# Designing a minibinder for a cobalamin-binding domain

The surface this binder covers is a patch of helices and loops where tyrosine rings and nonpolar side chains lie among lysines. It belongs to a cobalamin B12-binding domain protein from Pseudobacteroides, and the binder is a miniprotein of 69 residues.

Target sequence: MNKFYEEFLKHLENEERYACLDYAVSKLSTGELDVVTLYEEIVGPALNSIECNLEDKSLCIWREHVRSSIVRTVIENCYTYVIKEQAEKRIREAAGIAVVICPDGEYHEIGARIVADFFTICGFDTTFVGSSTPKEEFINILEYLKPDFIAVSVTNYYNLVSAHKTIKDIRTRYKGNLKILAGGNAFSKNPNAYKEMGADKYVRTFDEIRDYIGGGR

Starting binder: MSELREKALNELREFMKKNGVDDELIKEVIDDIDKMYPDDEDLEFFIQMFGGYDPDDFLDDYKYQFKKN

Folding the sequences together gives this model.
């Protein structure tokens, strides 16, 4: 496992988009890695581990954007393998509907994209709704889809307010049965914040998602 | 500006003062956060969620969110 992580990390640190993509897809195609392992042990940790030691912090922010863009490219090119892994794992026989959202102000949406693929691997028909969806349209979308689960991915602590308002709107205006899961780096230093936001559960990993959807019935 | 809103902003000011942030930066942060959360309930929720937050992480996240050096 360290070998895969270290090799991918070298490509990401050097901001080598094609090499990152080729490496990840190669390991998936040979079966050396599955999508869950690639996301949780390789791609996510590599992106989160890179520190910026530059004196100019705005240059650090720019490099983070580039590396996040590369990781998004990798994730978006994994979809065929997400579907293959769903079929291989057979976690749920009766697929449900899941919606994954980011609050307003989330820029890269990497966490939300990962969670959407995890729900898909678990057997769900998953809709990823980006951070810019107007509130009025979102409630109508929920009434149309009638999802079993919503996952709210919040990366930046400053977006917890927007996420809270979204959850409050859902709880007030949507009448169907629904479980709301919260996740993302914004909760890492305050895991209990999900309760204050009105979510039903805080999840960090694929296994926690899998266990909650299986245990919650 | 409501009395509850000013109390919340003062809690944030005191948080930064206790952690050695200079007055000019405190003023800048307060102005930016005040503008970011015009609704009093939203501001109070934001301040409540960050009450135990690590000061260094708070300022790093602020600089990232508002694209500061």
């Amino acid at each position: 496992m360290n070998k895969f992580y270290e090799e991918f990390l070298k490509h990401l640190e050097n901001e080598e988009r094609y090499a990152c993509l080729d490496y990840a897809v190669s390991k998936l195609s040979t079966g050396e890695l599955d999508v869950v392992t690639l996301y949780e042990e390789i791609v996510g940790p590599a992106l989160n581990s890179i520190e910026c030691n530059l004196e100019d912090k705005s240059l650090c922010i720019w490099r983070e954007h580039v590396r996040s863009s590369i990781v998004r490219t990798v994730i978006e090119n994994c979809y065929t393998y997400v579907i293959k892994e769903q079929a291989e794992k057979r976690i749920r026989e009766a697929a449900g509907i899941a919606v994954v959202i980011c609050p307003d102000g989330e820029y890269h949406e990497i966490g939300a994209r990962i969670v959407a693929d995890f729900f898909t691997i678990c057997g769900f028909d998953t809709t990823f709704v980006g951070s810019s969806t107007p509130k009025e349209e979102f409630i109508n979308i929920l009434e149309y889809l009638k999802p079993d689960f919503i996952a709210v991915s919040v990366t930046n602590y400053y977006n917890l307010v927007s996420a809270h308002k979204t959850i409050k709107d859902i709880r007030t205006r949507y009448k169907g049965n629904l479980k709301i899961l919260a996740g993302g780096n914004a909760f890492s230093k305050n895991p209990n914040a999900y309760k204050e936001m009105g979510a039903d559960k805080y999840v960090r990993t694929f296994d926690e998602i899998r266990d909650y959807i299986g245990g919650g019935r | 500006m409501s009395e509850l809103r000013e109390k919340a902003l003062n809690e944030l000011r005191e948080f930064m003062k206790k952690n050695g942030v200079d007055d000019e930066l405190i003023k800048e942060v307060i102005d930016d956060i005040d503008k970011m959360y015009p609704d009093d309930e939203d501001l109070e929720f934001f301040i409540q969620m960050f009450g135990g937050y690590d000061p260094d992480d708070f300022l790093d996240d602020y600089k990232y969110q508002f694209k500061k050096n």

At the outset, the binder's third helix lies across the target's Val161, while its second and fourth helices meet the target's Tyr158. All structures and outcomes here are computed, and none is measured. Each mutant is built on the current lead and compared with it, beginning with the starting binder.

## The third helix and its flanking loops

Q: What does Gly52Ser do in the loop after the binder's third helix?

A: The modelled interface is essentially unchanged. Glycine makes no lasting contact, whereas serine hydrogen-bonds to the backbone of the target's Lys189. That bond brings no clear advantage, and the substitution is not kept.

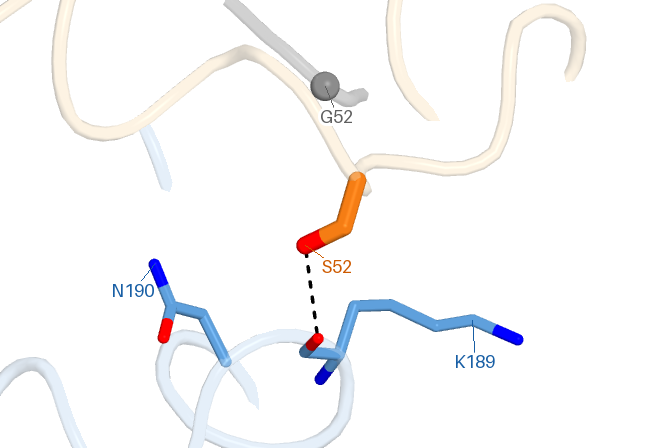
Gly52Ser beside the target's Lys189 and Asn190, with the old side chain gray, the new one orange and target residues blue. Only one of the repeated predictions is pictured each time, with dashes for its possible hydrogen bonds; the text follows the consensus of the predictions, so the two can differ.

Q: How does Glu41Thr/Phe46Tyr/Asn69Ser fare?

A: It scores below the current lead and is dropped. In the lead, Glu41 forms a salt bridge with the target's Lys168, Phe46 rests against its Tyr158 and Val161, and Asn69 bonds to its Ser58 backbone. The mutant cannot be placed reliably, so the responsible substitution remains unknown.

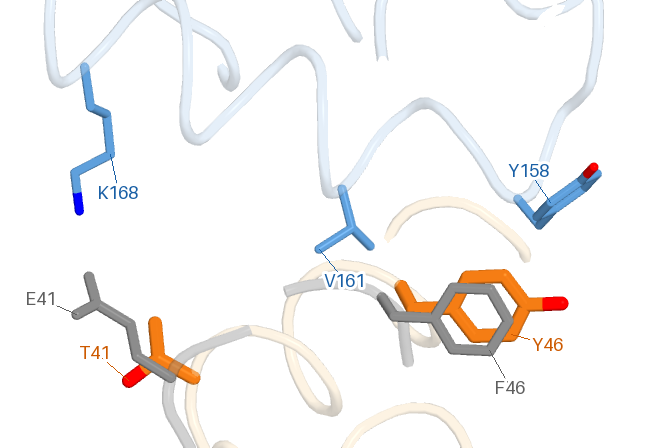
Phe46Tyr and Glu41Thr with the target's Tyr158, Val161 and Lys168.

Q: What about Phe45His/Tyr62Val/Tyr64Thr, spanning the third and fourth helices?

A: This mutant is predicted to destabilize the complex greatly and is discarded. The binder's Phe45 originally covers the target's Val161, His164 and Glu196, while its Tyr62 and Tyr64 meet the target's Tyr158 and Ile61, respectively. The new arrangement is uncertain, but smaller or more polar side chains plausibly bury less nonpolar surface.

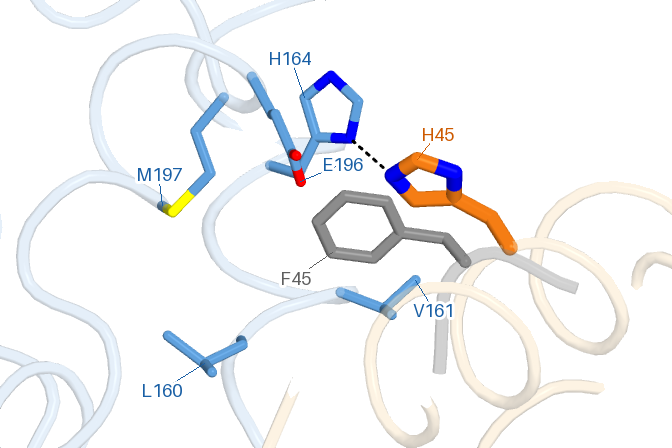
Phe45His with the target's Leu160, Val161, His164, Glu196 and Met197.

Q: What follows from Tyr37Lys, in the loop before the third helix?

A: It is expected to reduce affinity sharply, so the lead stands. Tyr37 lies against the target's Val161 and hydrogen-bonds to the backbone of its Tyr158. Lysine yields no dependable binding geometry, perhaps because a flexible, charged chain is a poor replacement for a ring beside valine.

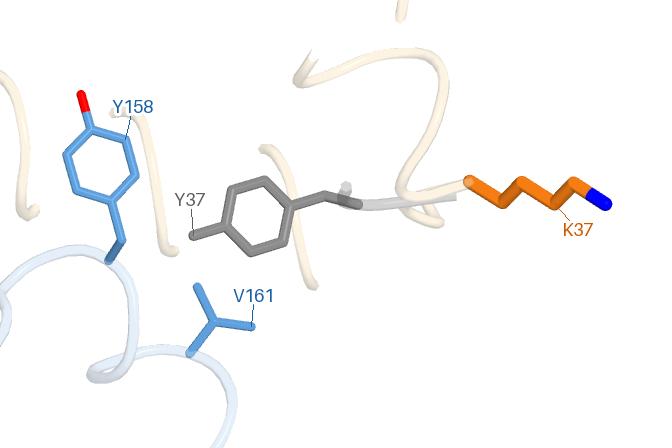
Tyr37Lys, laid onto the earlier design's pose, with the target's Tyr158 and Val161.

## The binder's tail and aromatic face

Q: Does Lys68Arg matter, near the binder's C terminus?

A: It scores about level with the current lead. Lysine only grazes the target's Lys57 and Ile61. Arginine settles against that isoleucine, and the binder's Phe66 reaches the target's Tyr158. These added contacts make little predicted difference, and lysine stays.

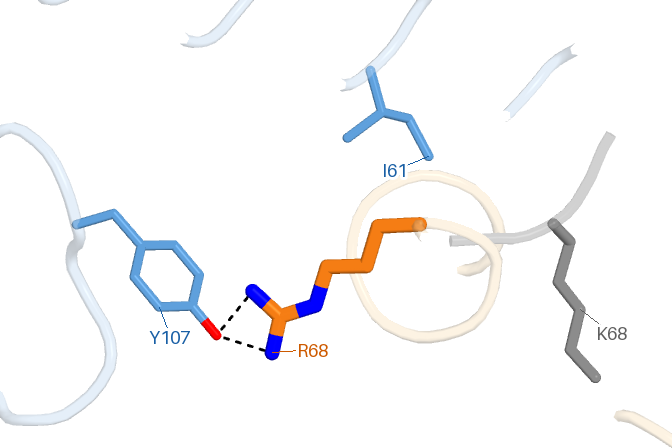
Lys68Arg with the target's Ile61 and Tyr107, the old binder laid onto the new pose.

Q: Where does Ile33Val/Phe45Tyr/Asn69Ser leave the design?

A: The complex is predicted to be about as stable as before, and the lead stays. In the second helix, the shorter valine largely withdraws from the target's Tyr158. Ser69 loses asparagine's backbone bond, while Tyr45 keeps phenylalanine's contacts with the target's Val161, His164 and Glu196. Elsewhere, the binder's Asp61 gains a hydrogen bond to the target's Asn156, so gains and losses may offset each other.

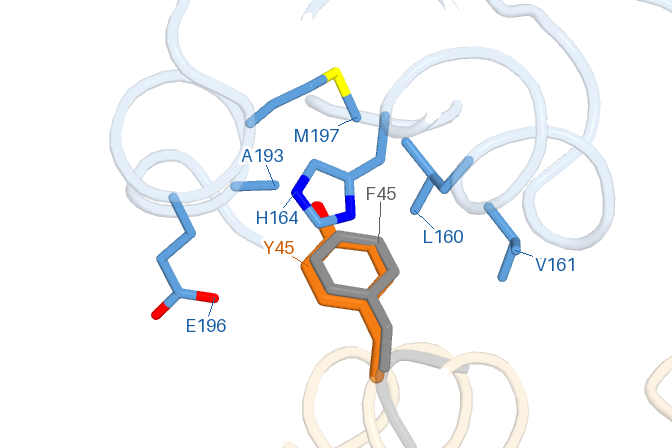
Phe45Tyr with the target's Leu160, Val161, His164, Ala193, Glu196 and Met197.

Q: What happens with Phe46His/Asp54Ser/Phe58Tyr?

A: The modelled interface improves greatly, making this the current lead. His46 trades phenylalanine's contact with the target's Val161 for packing and a backbone hydrogen bond at its Tyr157, while staying against its Tyr158. In the fourth helix, Phe58 simply rests on that Tyr158, whereas Tyr58 meets both target tyrosines and hydrogen-bonds to Tyr158. Binder position 54 has no persistent contact either way.

Nearby, the binder's Gly52 and Tyr53 gain bonds to the backbone of the target's Lys189 and Ala186. Rings that can both pack and hydrogen-bond seem to suit the tyrosine pair, though the substitutions share the credit.

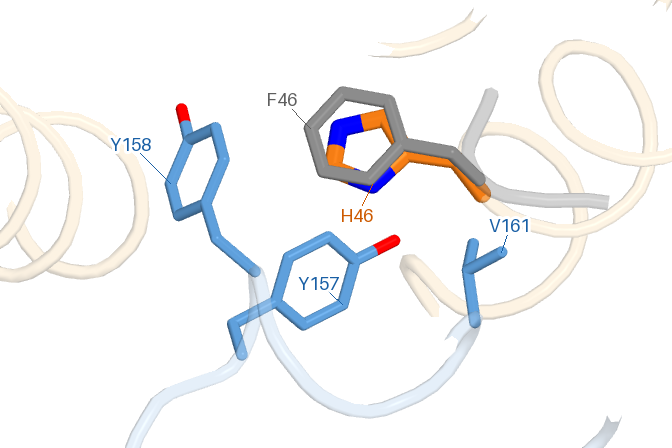
Phe46His with the target's Tyr157, Tyr158 and Val161.

Q: How does Phe45Tyr/Tyr58Phe/Phe66Gln compare?

A: It scores far below the current lead and is set aside, with no trustworthy placement. It removes the hydroxyl of the binder's Tyr58 and the ring of its Phe66, both residues that engage the target's Tyr158. Phe45, now also touching the target's Leu160 and Met197, gains a hydroxyl. That substitution was tolerated earlier, which casts suspicion on the other two without settling the matter.

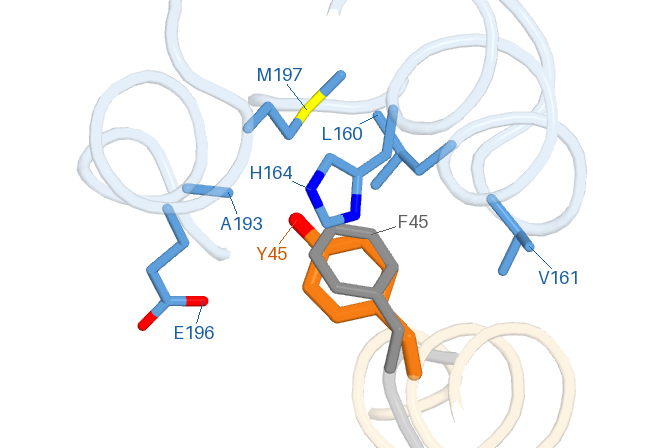
Phe45Tyr with the target's Leu160, Val161, His164, Ala193, Glu196 and Met197.

Q: What is the effect of Met36Val/Tyr62Ser/Tyr64Leu?

A: Affinity is expected to fall steeply, and the mutant is not retained. In the lead, Met36 and Tyr62 flank the target's Tyr158, while the binder's Tyr64 skims the target's Glu64, Tyr107 and Asn156. The mutant's contacts cannot be established, but shrinking these side chains may leave the target's Tyr158 poorly enclosed.

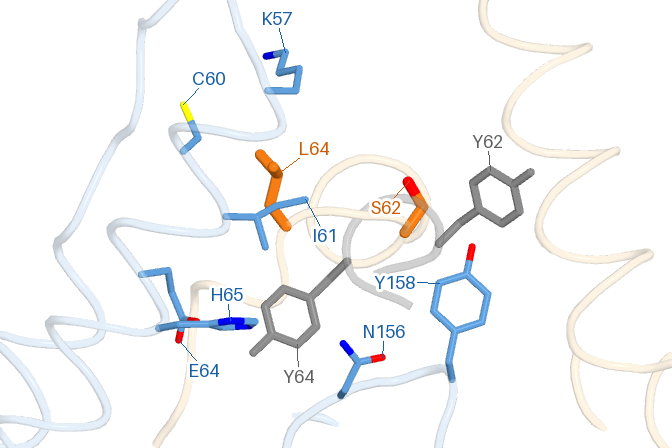
Tyr64Leu and Tyr62Ser with target residues including Ile61, Glu64, His65, Asn156 and Tyr158.

## Around the target's Lys189, Tyr157 and Tyr158

Q: What does Gly52Ser do in the present background?

A: It is predicted to stabilize the complex and joins the lead. Gly52 already has a backbone-to-backbone hydrogen bond with the target's Lys189. Serine preserves it and adds a side-chain bond to the same backbone. Since this substitution was neutral earlier, its value probably depends on the loop already being held in position.

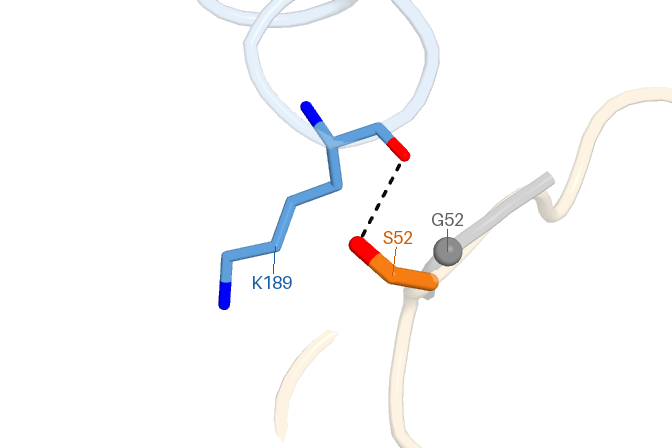
Gly52Ser with the target's Lys189.

Q: How does the binder respond to Tyr58Met?

A: The modelled interface deteriorates, so tyrosine stays. Tyr58 contacts the target's Tyr157 and Tyr158 and hydrogen-bonds to the latter, but methionine only brushes Tyr158. The binder's Ser52 also loses its backbone-to-backbone bond, and its Tyr64 leaves the target's Glu64 and His65. A rigid ring with a hydroxyl apparently helps seat the wider interface.

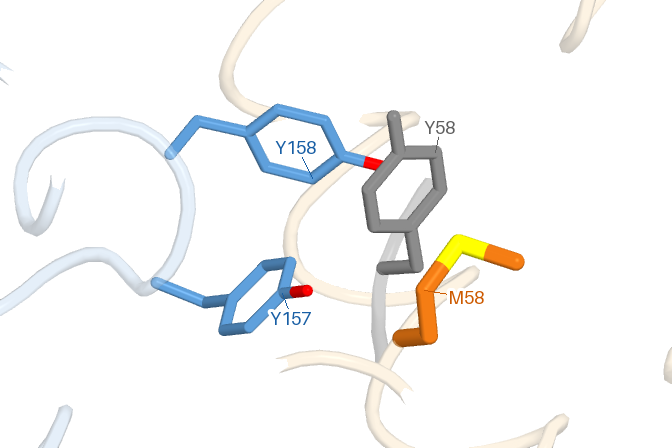
Tyr58Met with the target's Tyr157 and Tyr158.

Q: What comes of Phe50Asn/Tyr64Ser?

A: The pair is predicted to destabilize the complex severely and is abandoned. Asn50, in the third helix, keeps the backbone bond to the target's Tyr157 but loses phenylalanine's packing there. The binder's Tyr64 had come to lie against the target's Glu64, His65 and Tyr107, whereas serine scarcely reaches its Asn156. The binder's Ser52 and Tyr53 also lose bonds, and a salt bridge gained by its Glu41 does not compensate. Small polar side chains probably leave too much surface uncovered.

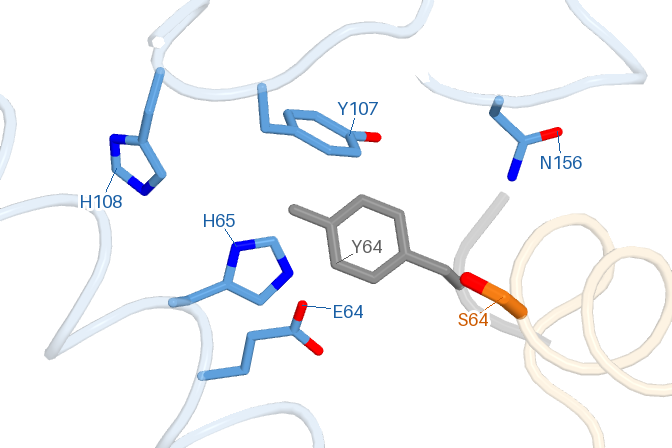
Tyr64Ser with the target's Glu64, His65, Tyr107, His108 and Asn156.

## The Val161 patch and the target's Lys57–His65 helix

Q: What does Tyr37Asp/Phe45Leu bring?

A: It scores well below the current lead, by a large margin, and is not kept. Both original rings cover the target's Val161, with Phe45 extending to its Leu160, His164, Glu196 and Met197. The mutant's orientation is unresolved. As with Tyr37Lys, a charge replaces a ring beside valine, although leucine's smaller surface may also contribute.

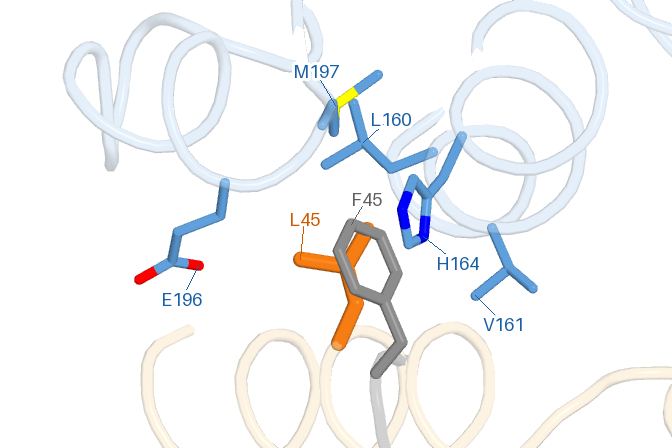
Phe45Leu with the target's Leu160, Val161, His164, Glu196 and Met197.

Q: What about Tyr37Phe/Lys63Tyr?

A: This mutant is expected to enhance affinity and becomes the current lead. Phe37 gives up the bond to the target's Tyr158 backbone but still covers its Val161, suggesting that the ring matters more than the hydroxyl. In the fourth helix, Lys63 hardly reaches the target's Ile61, whereas Tyr63 lies along its Lys57, possibly also easing repulsion between lysines. Neither substitution is tested alone.

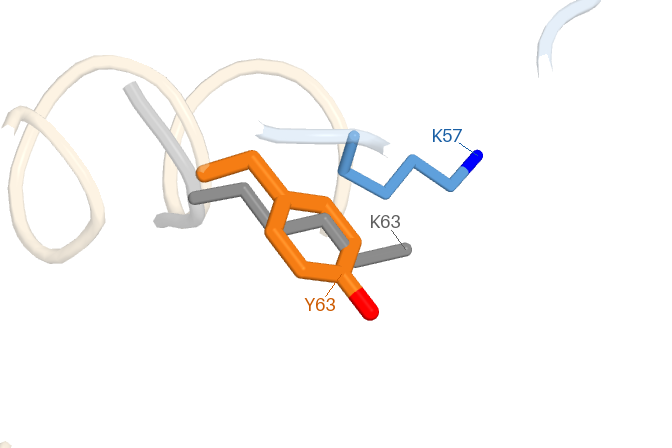
Lys63Tyr with the target's Lys57.

Q: How does Phe50Leu/Gln65Lys/Lys68Asn perform?

A: The modelled interface improves, and all three substitutions are carried forward. Unlike asparagine, Leu50 preserves both the packing and the backbone bond at the target's Tyr157. The binder's Lys65 keeps glutamine's contact with the target's Tyr158 and adds a hydrogen bond to its Asn159. Where Lys68 made only glancing contact, Asn68 nestles against the target's Ile61 and His65 and hydrogen-bonds to the histidine. The new bonds may explain the gain, even as the binder's Met36 leaves the target's Tyr158.

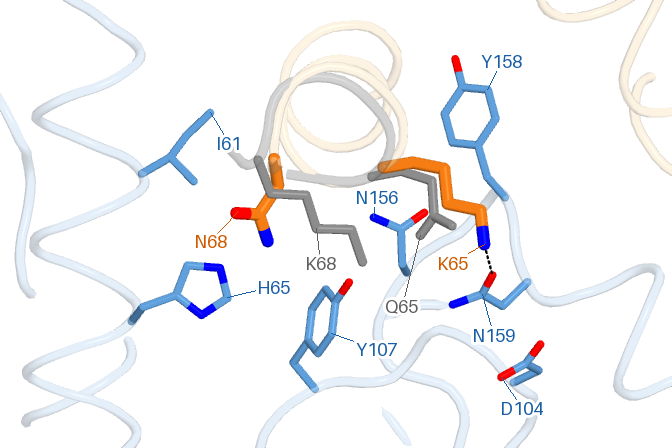
Gln65Lys and Lys68Asn with target residues including Ile61, His65, Tyr158 and Asn159.

## What the target wants from a binder

This last mutant is the best design overall. It scores far above the starting binder, and its interface is predicted with confidence.

Final binder: MSELREKALNELREFMKKNGVDDELIKEVIDDIDKMFPDDEDLEFHIQMLGSYSPDDYLDDYYYKFKNN

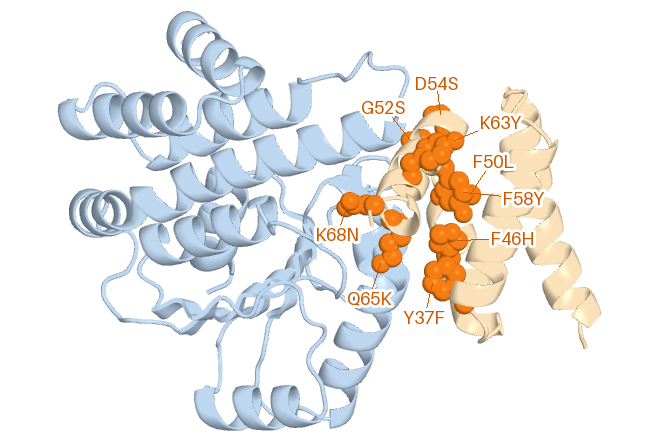
The whole final complex, with the target pale blue, the binder pale orange and side chains that differ from the start as orange spheres.

The predictions favor enclosing the target's Tyr157 and Tyr158 with side chains that pack closely and add hydrogen bonds. In the binder, that means tyrosine at position 58 and a sizeable nonpolar residue at 50, accompanied by His46, Tyr62, Lys65 and Phe66. The target's Val161 patch appears to prefer phenylalanine or tyrosine at binder positions 37 and 45.

Toward the edges, the models favor serine at binder position 52 once that loop sits against the target's Lys189. The binder's Tyr63, Tyr64 and Asn68 cover the target's Lys57–His65 helix, while its Asp42 and Asp57 retain salt bridges to the target's Lys165 and Lys189.

The predictions argue against a charge at binder position 37, methionine at 58, and shrinking several interface side chains together. Support is most direct for binder positions 37, 52 and 58, where single substitutions shift the outcome; the other preferences are inferred from combined substitutions and modelled contacts.